Side-chain swaps in a minibinder against a bacterial protease/amidase

The binder covered a surface of loops and short stretches of helix on a putative intracellular protease/amidase from bacteria, where aromatic and aliphatic side chains lay among acidic ones.

Target sequence: MKMIKKGMMVLACCAIFSSVNTANAQTLKSNQMKKKILFVVTSHDKKGSTGEATGYYLGEVSHAWKVLKEAGYEIDFVSPKGGNPPVDGFDLSDAVNKEFWEDQVDHQKISNSHKPSEIKAEEYLAIYYAGGHGAVWDLPDNQEIAAIASKIYENNGVVSAVCHGPAGLVNIRLSNGKFLIDGKKVSGFTNEEETAVKLEKVVPFLLEDLLKERGGIYEKSGPWQEHVVTDQRLVTGQNPQSAKAVGEGVKKALENL

Starting binder, 63 residues: QRKFDYSEADRQLAFAHIRSLRRALAAGSPNDFRMRFVEDQLRGALEFARENFPPEYVEEALA

A model of the two together, with the target as the first chain:
């Protein structure tokens, strides 16, 4: 029957690298080796001269992680220094934060994060920059991570960030020499939010201003309001409250590939 | 199911967060939304700490 052969050919096309047929788990597992998402977290631990601690914001890791893990993606972690990056917003009364921190596999992964030189960009379908104030000190000038993100994007992958995580996007260049964000809709931690937390004179730059300077078409909502923007394969969110929705945006973008 | 055993490092992170939230409350008056959010976070963080760590750590953090 032609319809049956066409149906098997469609499954076989999906299954050249795996069989989506539930009876052929070997081919499906082979394709799952490319269902990986790279999370970027800051290695920076102090808010400038204030002496106050900073790090990656736990909720911005956990809430995106839960969405993407439940969708079947494996998550790896990279930080500028590798190893055990500093954590901020350590609140285990948040059930999703608690679930992440108690996850024996992924907690170990973030606590033993890769150095950028250990990452093979071709293994990842997406890259996600978590925030926390530390991100504005060490992510903008990390050329190795920017190159990884550029390769992921140009291999038809997804680039994403939330809160201060978009600081990692500002110097990503594509093969044509243009900034990734130039001419694209983006969001990130607002000047109003930075002023509200009284760090506008502490951070090395205002993220909203730098995103605009790089040619980003900046979008925002009010302070602490969820705001997520998708433009092509770039998904960005304004603040910690947006992290789950960025995860959902990444999931949706990957499902449309 | 075995209860998760939090490390000394986890305890230090939890109480550093509690102290940070207390400093934010003491630092003055941002808008009402920010104070309610910080107050709610502190209540949750203290509840977690009371359930999982010896009570003297909470008493010291509140002293």
């Amino acid at each position: 029957m032609k319809m049956i052969k066409k149906g098997m050919m469609v499954l076989a096309c999906c299954a050249i690298f795996s069989s989506v047929n539930t009876a052929n788990a070997q081919t499906l597992k082979s394709n799952q080796m490319k269902k990986k998402i790279l999370f970027v977290v800051t290695s920076h631990d102090k808010k400038g001269s204030t002496g106050e601690a900073t790090g990656y914001y736990l909720g911005e890791v956990s809430h995106a992680w839960k969405v993407l893990k439940e969708a079947g993606y494996e998550i790896d972690f990279v930080s500028p220094k590798g190893g055990n990056p500093p954590v901020d917003g350590f609140d285990l009364s948040d059930a999703v934060n608690k679930e992440f921190w108690e996850d024996q596999v992924d907690h170990q992964k973030i606590s033993n994060s890769h150095k950028p030189s250990e990452i093979k960009a071709e293994e990842y379908l997406a890259i996600y920059y978590a925030g926390g104030h530390g991100a504005v000190w060490d992510l903008p000038d990390n050329q190795e991570i920017a190159a990884i993100a550029s390769k992921i994007y140009e291999n038809n992958g997804v680039v994403s960030a939330v809160c201060h995580g978009p600081a990692g996007l500002v110097n990503i260049r594509l093969s044509n020499g243009k900034f990734l964000i130039d001419g694209k809709k983006v969001s990130g931690f607002t000047n109003e939010e930075e002023t509200a937390v009284k760090l506008e004179k502490v951070v090395p730059f205002l993220l909203e201003d730098l995103l605009k300077e790089r040619g980003g078409i900046y979008e925002k909502s009010g302070p602490w309001q969820e705001h997520v923007v998708t433009d092509q394969r770039l998904v960005t969110g304004q603040n910690p409250q947006s992290a789950k929705a960025v995860g959902e945006g990444v999931k949706k973008a990957l499902e449309n590939l | 199911q075995r209860k998760f055993d939090y490390s000394e490092a986890d305890r230090q992170l939890a109480f550093a967060h509690i102290r940070s939230l207390r400093r934010a409350l003491a630092a003055g008056s941002p808008n009402d939304f920010r104070m309610r959010f910080v107050e709610d976070q502190l209540r949750g963080a203290l509840e977690f700490a009371r359930e999982n760590f010896p009570p003297e750590y909470v008493e010291e953090a509140l002293a």

The structures and binding effects described here were all predicted by computation, and none was measured. Each design was made from, and compared with, the best one so far, called the working design.

The first design carried F4Y, in the binder's opening loop, where Phe4 lay against target Glu102. It was predicted to bind better and became the working design. Tyr4 kept that contact and added a hydrogen bond to target His107, so the new hydroxyl probably supplied the benefit.

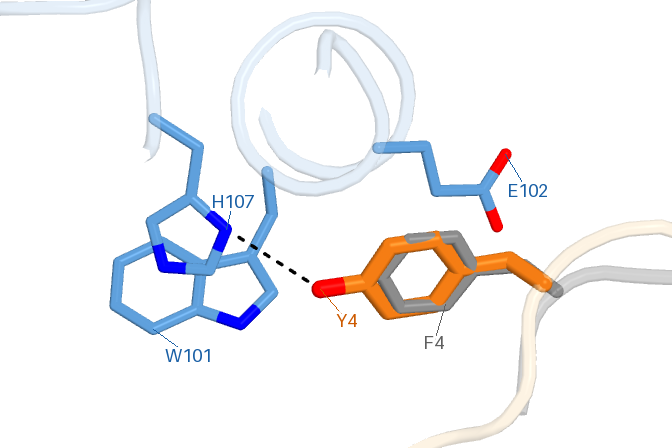
F4Y, with the old side chain gray, the new one orange, and target Trp101, Glu102 and His107 blue. Each close-up shows one of several predicted models, with close polar atoms joined by dashes; a bond that most other predictions lack is treated as absent in the text.

L13Y and R34M came together. Leu13, in the first helix, touched target Val87, Phe90 and Trp101, while Arg34, in the second, hydrogen-bonded to the backbone of target Ala196. Predicted binding was about the same, and neither swap was kept. Tyr13 lost the Trp101 contact, while Met34 traded the hydrogen bond for packing against target Ala196, Val197 and Trp224. The swaps may each have been neutral, or may have cancelled.

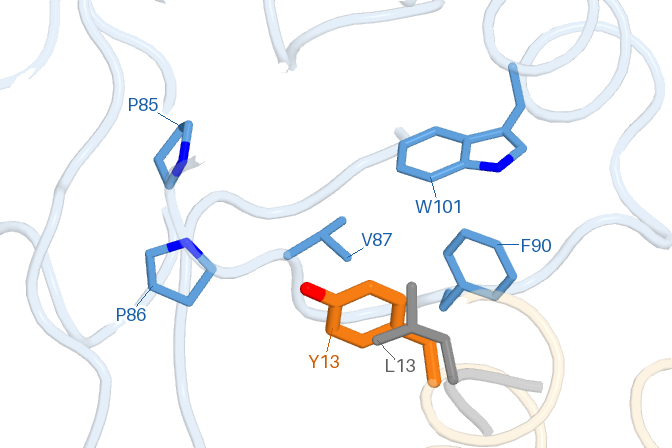
L13Y beside target Val87, Phe90 and Trp101.

F48I replaced a second-helix ring that rested on target Leu92. The result was a large predicted loss, and Phe48 stayed. The variant could not be placed reliably on the target, perhaps because the shorter, branched isoleucine could not cover the same surface.

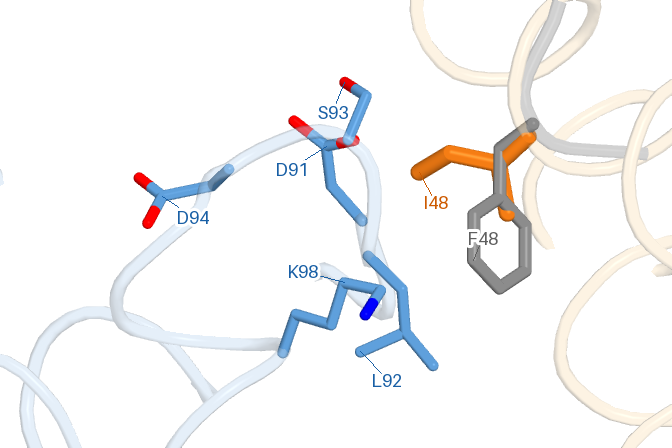
F48I, laid onto the earlier pose, near target Leu92, Ser93 and Lys98.

The next design paired F33L with A45H in the second helix, where Phe33 contacted target Trp224 and Ala45 grazed target Ser93. It was expected to be a weaker binder and was set aside. Leu33 made no lasting contact, although His45 met target Asp91 and hydrogen-bonded to the backbone of target Phe90. Either swap could have been responsible.

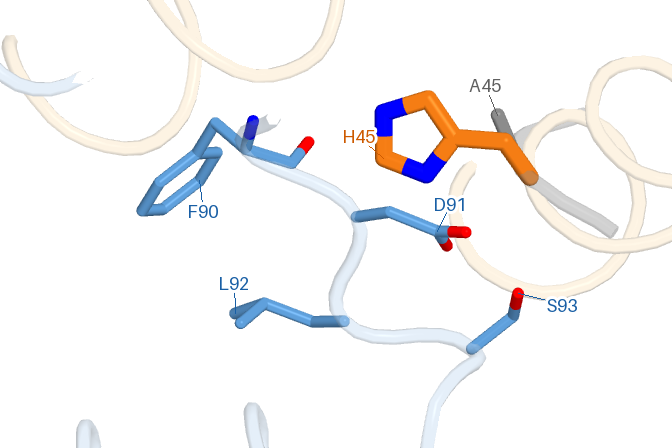
A45H among target Phe90, Asp91, Leu92 and Ser93.

L13V shortened the side chain that met target Val87, Phe90 and Trp101. This design was predicted to bind far worse and was dropped. Val13 no longer reached Trp101, and binder His17 and Phe33 lost their respective contacts with target Asp91 and Trp224. The Tyr13 design had also lacked the Trp101 contact at no net cost, so valine's small size or its branching next to the backbone seemed a likelier cause.

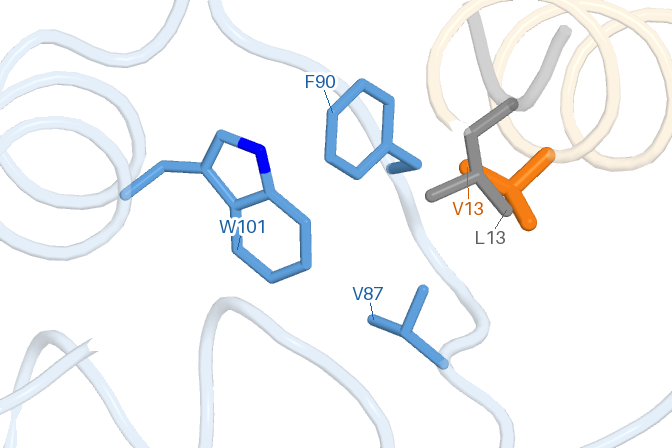
L13V facing target Val87, Phe90 and Trp101.

F33A and A45S removed the ring lying on target Trp224 and added a hydroxyl to the alanine near target Ser93. A predicted gain followed, and both entered the working design. Ala33 only brushed Trp224, Ser45 hydrogen-bonded to target Asp91, and binder Arg34 picked up target Val197. A small hydroxyl donor plausibly suited the aspartate, though neither swap was tested alone.

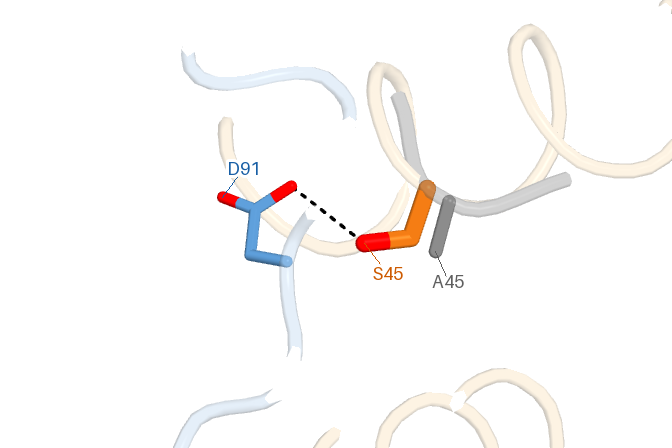
A45S next to target Asp91.

D10N was combined with G44I. Asp10, in the first helix, lay against target Trp101 and hydrogen-bonded to it, while Gly44, in the second, skimmed target Ser93. The predicted loss was large, and both swaps were discarded. No dependable complex emerged. Asparagine may have been a poorer hydrogen-bond acceptor than the carboxylate, or isoleucine may have crowded the target loop.

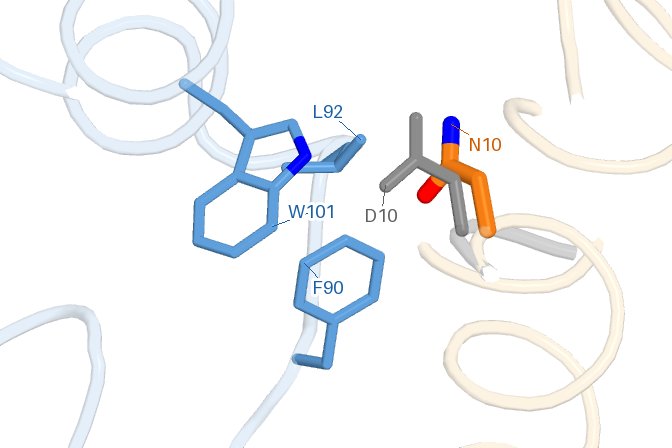
D10N, superimposed on the earlier pose, with target Phe90, Leu92 and Trp101.

S45R put a long, positive side chain in place of the serine bonded to target Asp91. It was expected to be a much weaker binder, so Ser45 remained. Arg45 did form a salt bridge with Asp91, but binder His17 lost its contact there and gained a hydrogen bond to the backbone of target Phe90. Arginine's bulk may have disturbed its neighbour more than the charge pair could repay.

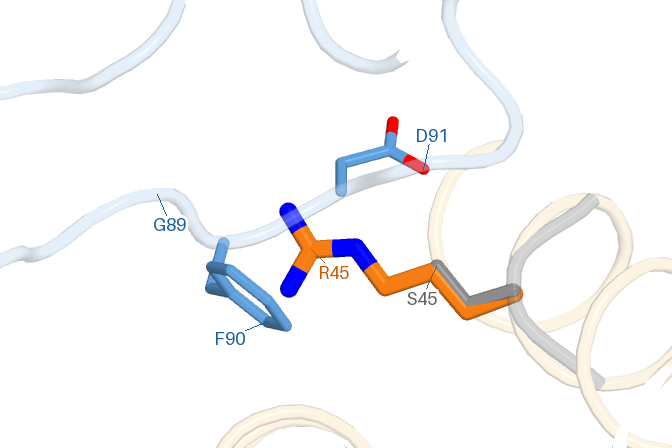
S45R alongside target Gly89, Phe90 and Asp91.

Y4E and L13A changed the tyrosine touching target Glu102 and His107 and the leucine touching target Val87, Phe90 and Trp101. The pair brought a large predicted loss and was not retained. The binder shifted, Glu4 had no stable partner, and Ala13 reached only Phe90. Repulsion from Glu102 and reduced hydrophobic burial were both plausible causes.

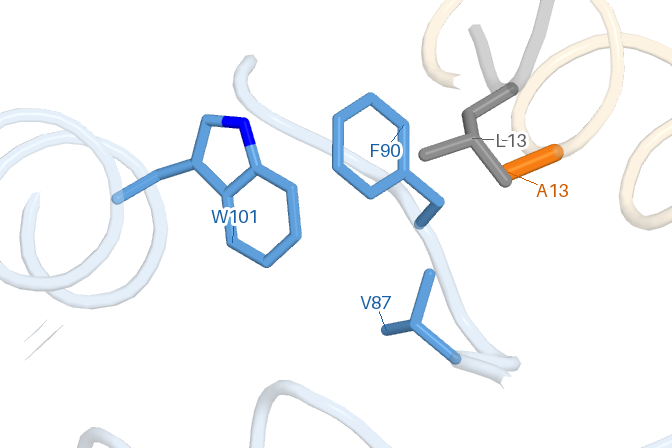
L13A opposite target Val87, Phe90 and Trp101.

H17V altered the first-helix histidine that lay along target Gly89, Phe90 and Asp91. The variant was predicted to bind far worse, and His17 was kept. With no trustworthy placement, the new contacts were unknown, but valine probably lacked the reach and polar ring that suited this loop.

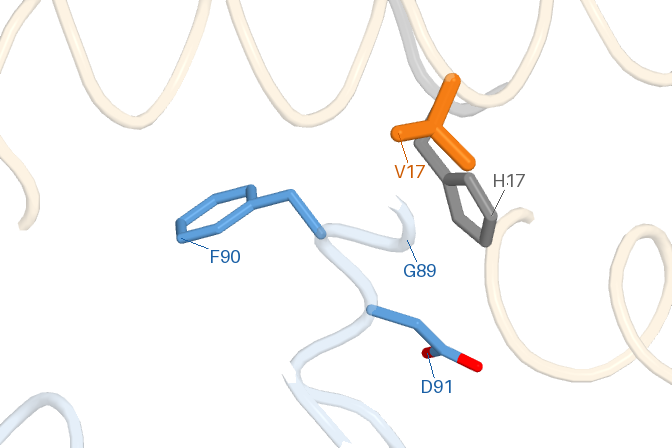
H17V with target Gly89, Phe90 and Asp91.

Another design joined L13H to R34P. Leu13 still touched target Val87, Phe90 and Trp101, and Arg34 leaned on target Val197 and Trp224. Predicted binding was essentially unchanged, and the working design stood. His13 held Val87 and Phe90, and Pro34 only Trp224. A new salt bridge from binder Arg23 to target Glu52 may have compensated, but the contacts did not explain why a helix tolerated proline.

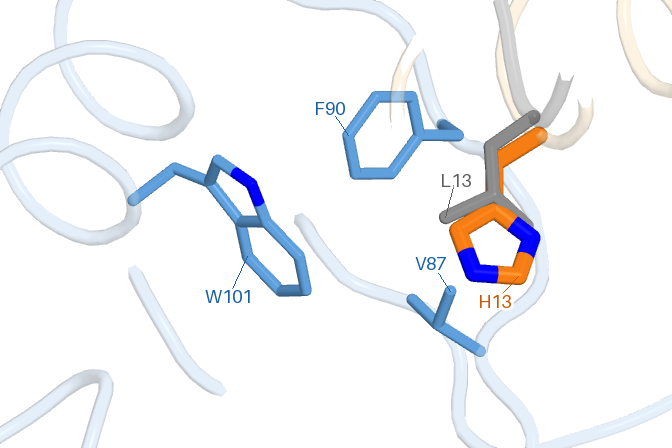
L13H near target Val87, Phe90 and Trp101.

D10F exchanged the aspartate bonded to target Trp101 for an aromatic ring. A much weaker binder was expected, and the swap was dropped. No reliable binding arrangement was found. Together with the Asn10 design, this suggested that the position needed a compact carboxylate.

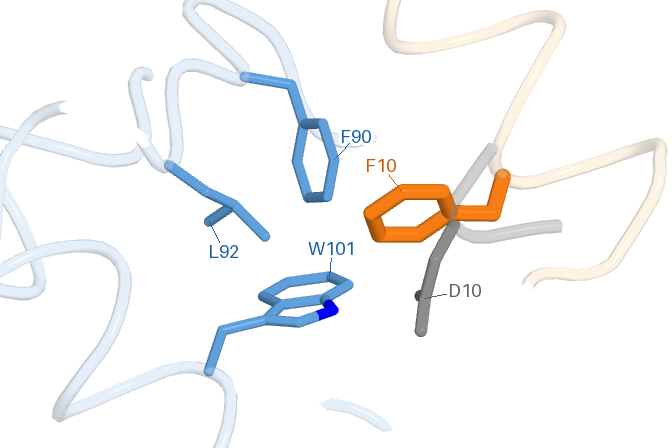
D10F, overlaid on the earlier pose, beside target Phe90, Leu92 and Trp101.

R34Y replaced the arginine lying against target Val197 and Trp224. This gave a predicted gain and was carried forward. Tyr34 covered both residues and target Ala196. Nearby, binder Asn31 also met Ala196, binder Ser29 hydrogen-bonded to that alanine's backbone, and the backbone of binder Gly28 bonded to target Lys198. The rigid ring probably fitted this nonpolar patch better than a flexible, charged chain, helping the adjoining binder loop settle.

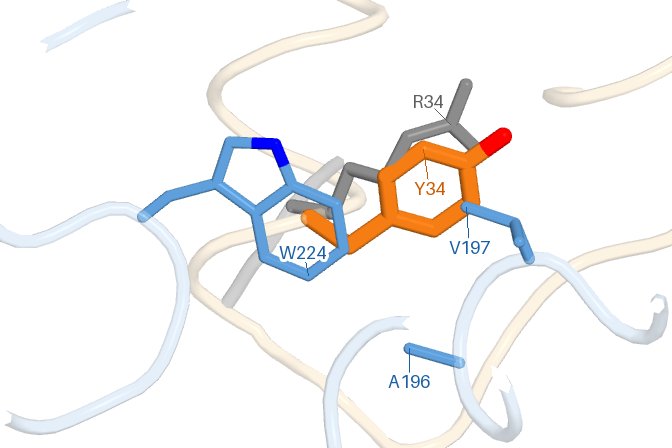
R34Y against target Ala196, Val197 and Trp224.

A14V and F15V changed neighbours in the first helix, where Ala14 touched target Phe90 and Phe15 had no consistent target partner. The design was predicted to bind better, and both swaps were adopted. Val14 spanned target Phe90 and Leu92, Val15 remained unengaged, and binder Phe37 gained target Pro240. Fuller hydrophobic packing by Val14 was a plausible reason, though a contribution from F15V could not be excluded.

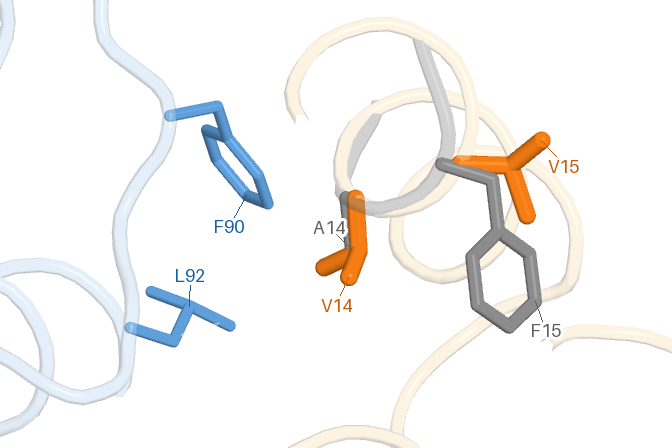
A14V and F15V with target Phe90 and Leu92.

L13I was tried with S29N. By now Leu13 touched only target Val87 and Phe90, while Ser29, between the helices, bonded to the backbone of target Ala196. The outcome was a predicted loss, and neither was kept. Both new residues preserved those contacts, but binder Val14 lost target Leu92, and the backbones of binder Ala27 and Gly28 lost their hydrogen bonds to target Lys198. Either swap may have displaced its neighbours.

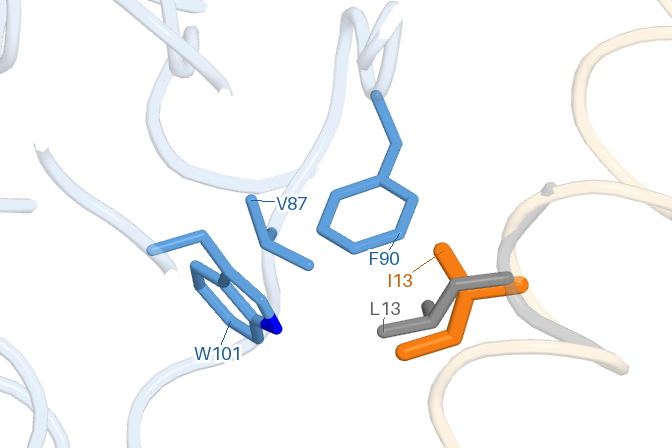
L13I beside target Val87, Phe90 and Trp101.

The best design overall carried F4Y, A14V, F15V, F33A, R34Y and A45S. It was predicted to bind far better than the start, with a confidently modelled interface.

Its sequence: QRKYDYSEADRQLVVAHIRSLRRALAAGSPNDAYMRFVEDQLRGSLEFARENFPPEYVEEALA

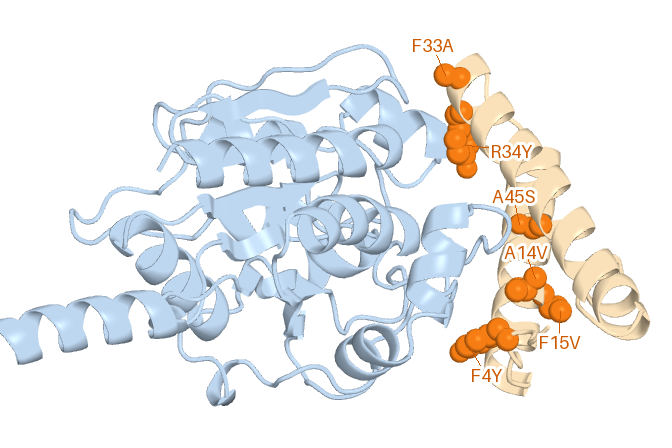
The whole final complex, with the target pale blue, the binder pale orange and side chains that differ from the start as orange spheres.

The predictions favored a binder that covered two patches. Around target Phe90, Leu92 and Trp101, they favored hydrophobic packing from binder Leu13, Val14 and Phe48, bordered by a tyrosine at binder position 4, a carboxylate at 10, a histidine at 17 and a small hydroxyl at 45. Around target Ala196, Val197 and Trp224, they favored aromatic binder residues, Tyr34 supported by Phe37, with hydrogen bonds from the adjacent loop. The binder's rings at 15 and 33 were dispensable.

Single swaps argued against valine at binder positions 13 and 17, isoleucine at 48, phenylalanine at 10 and arginine at 45, even with its salt bridge. Paired swaps cast less certain doubt on an acid at 4, bulk at 44, and other small or beta-branched side chains at 13.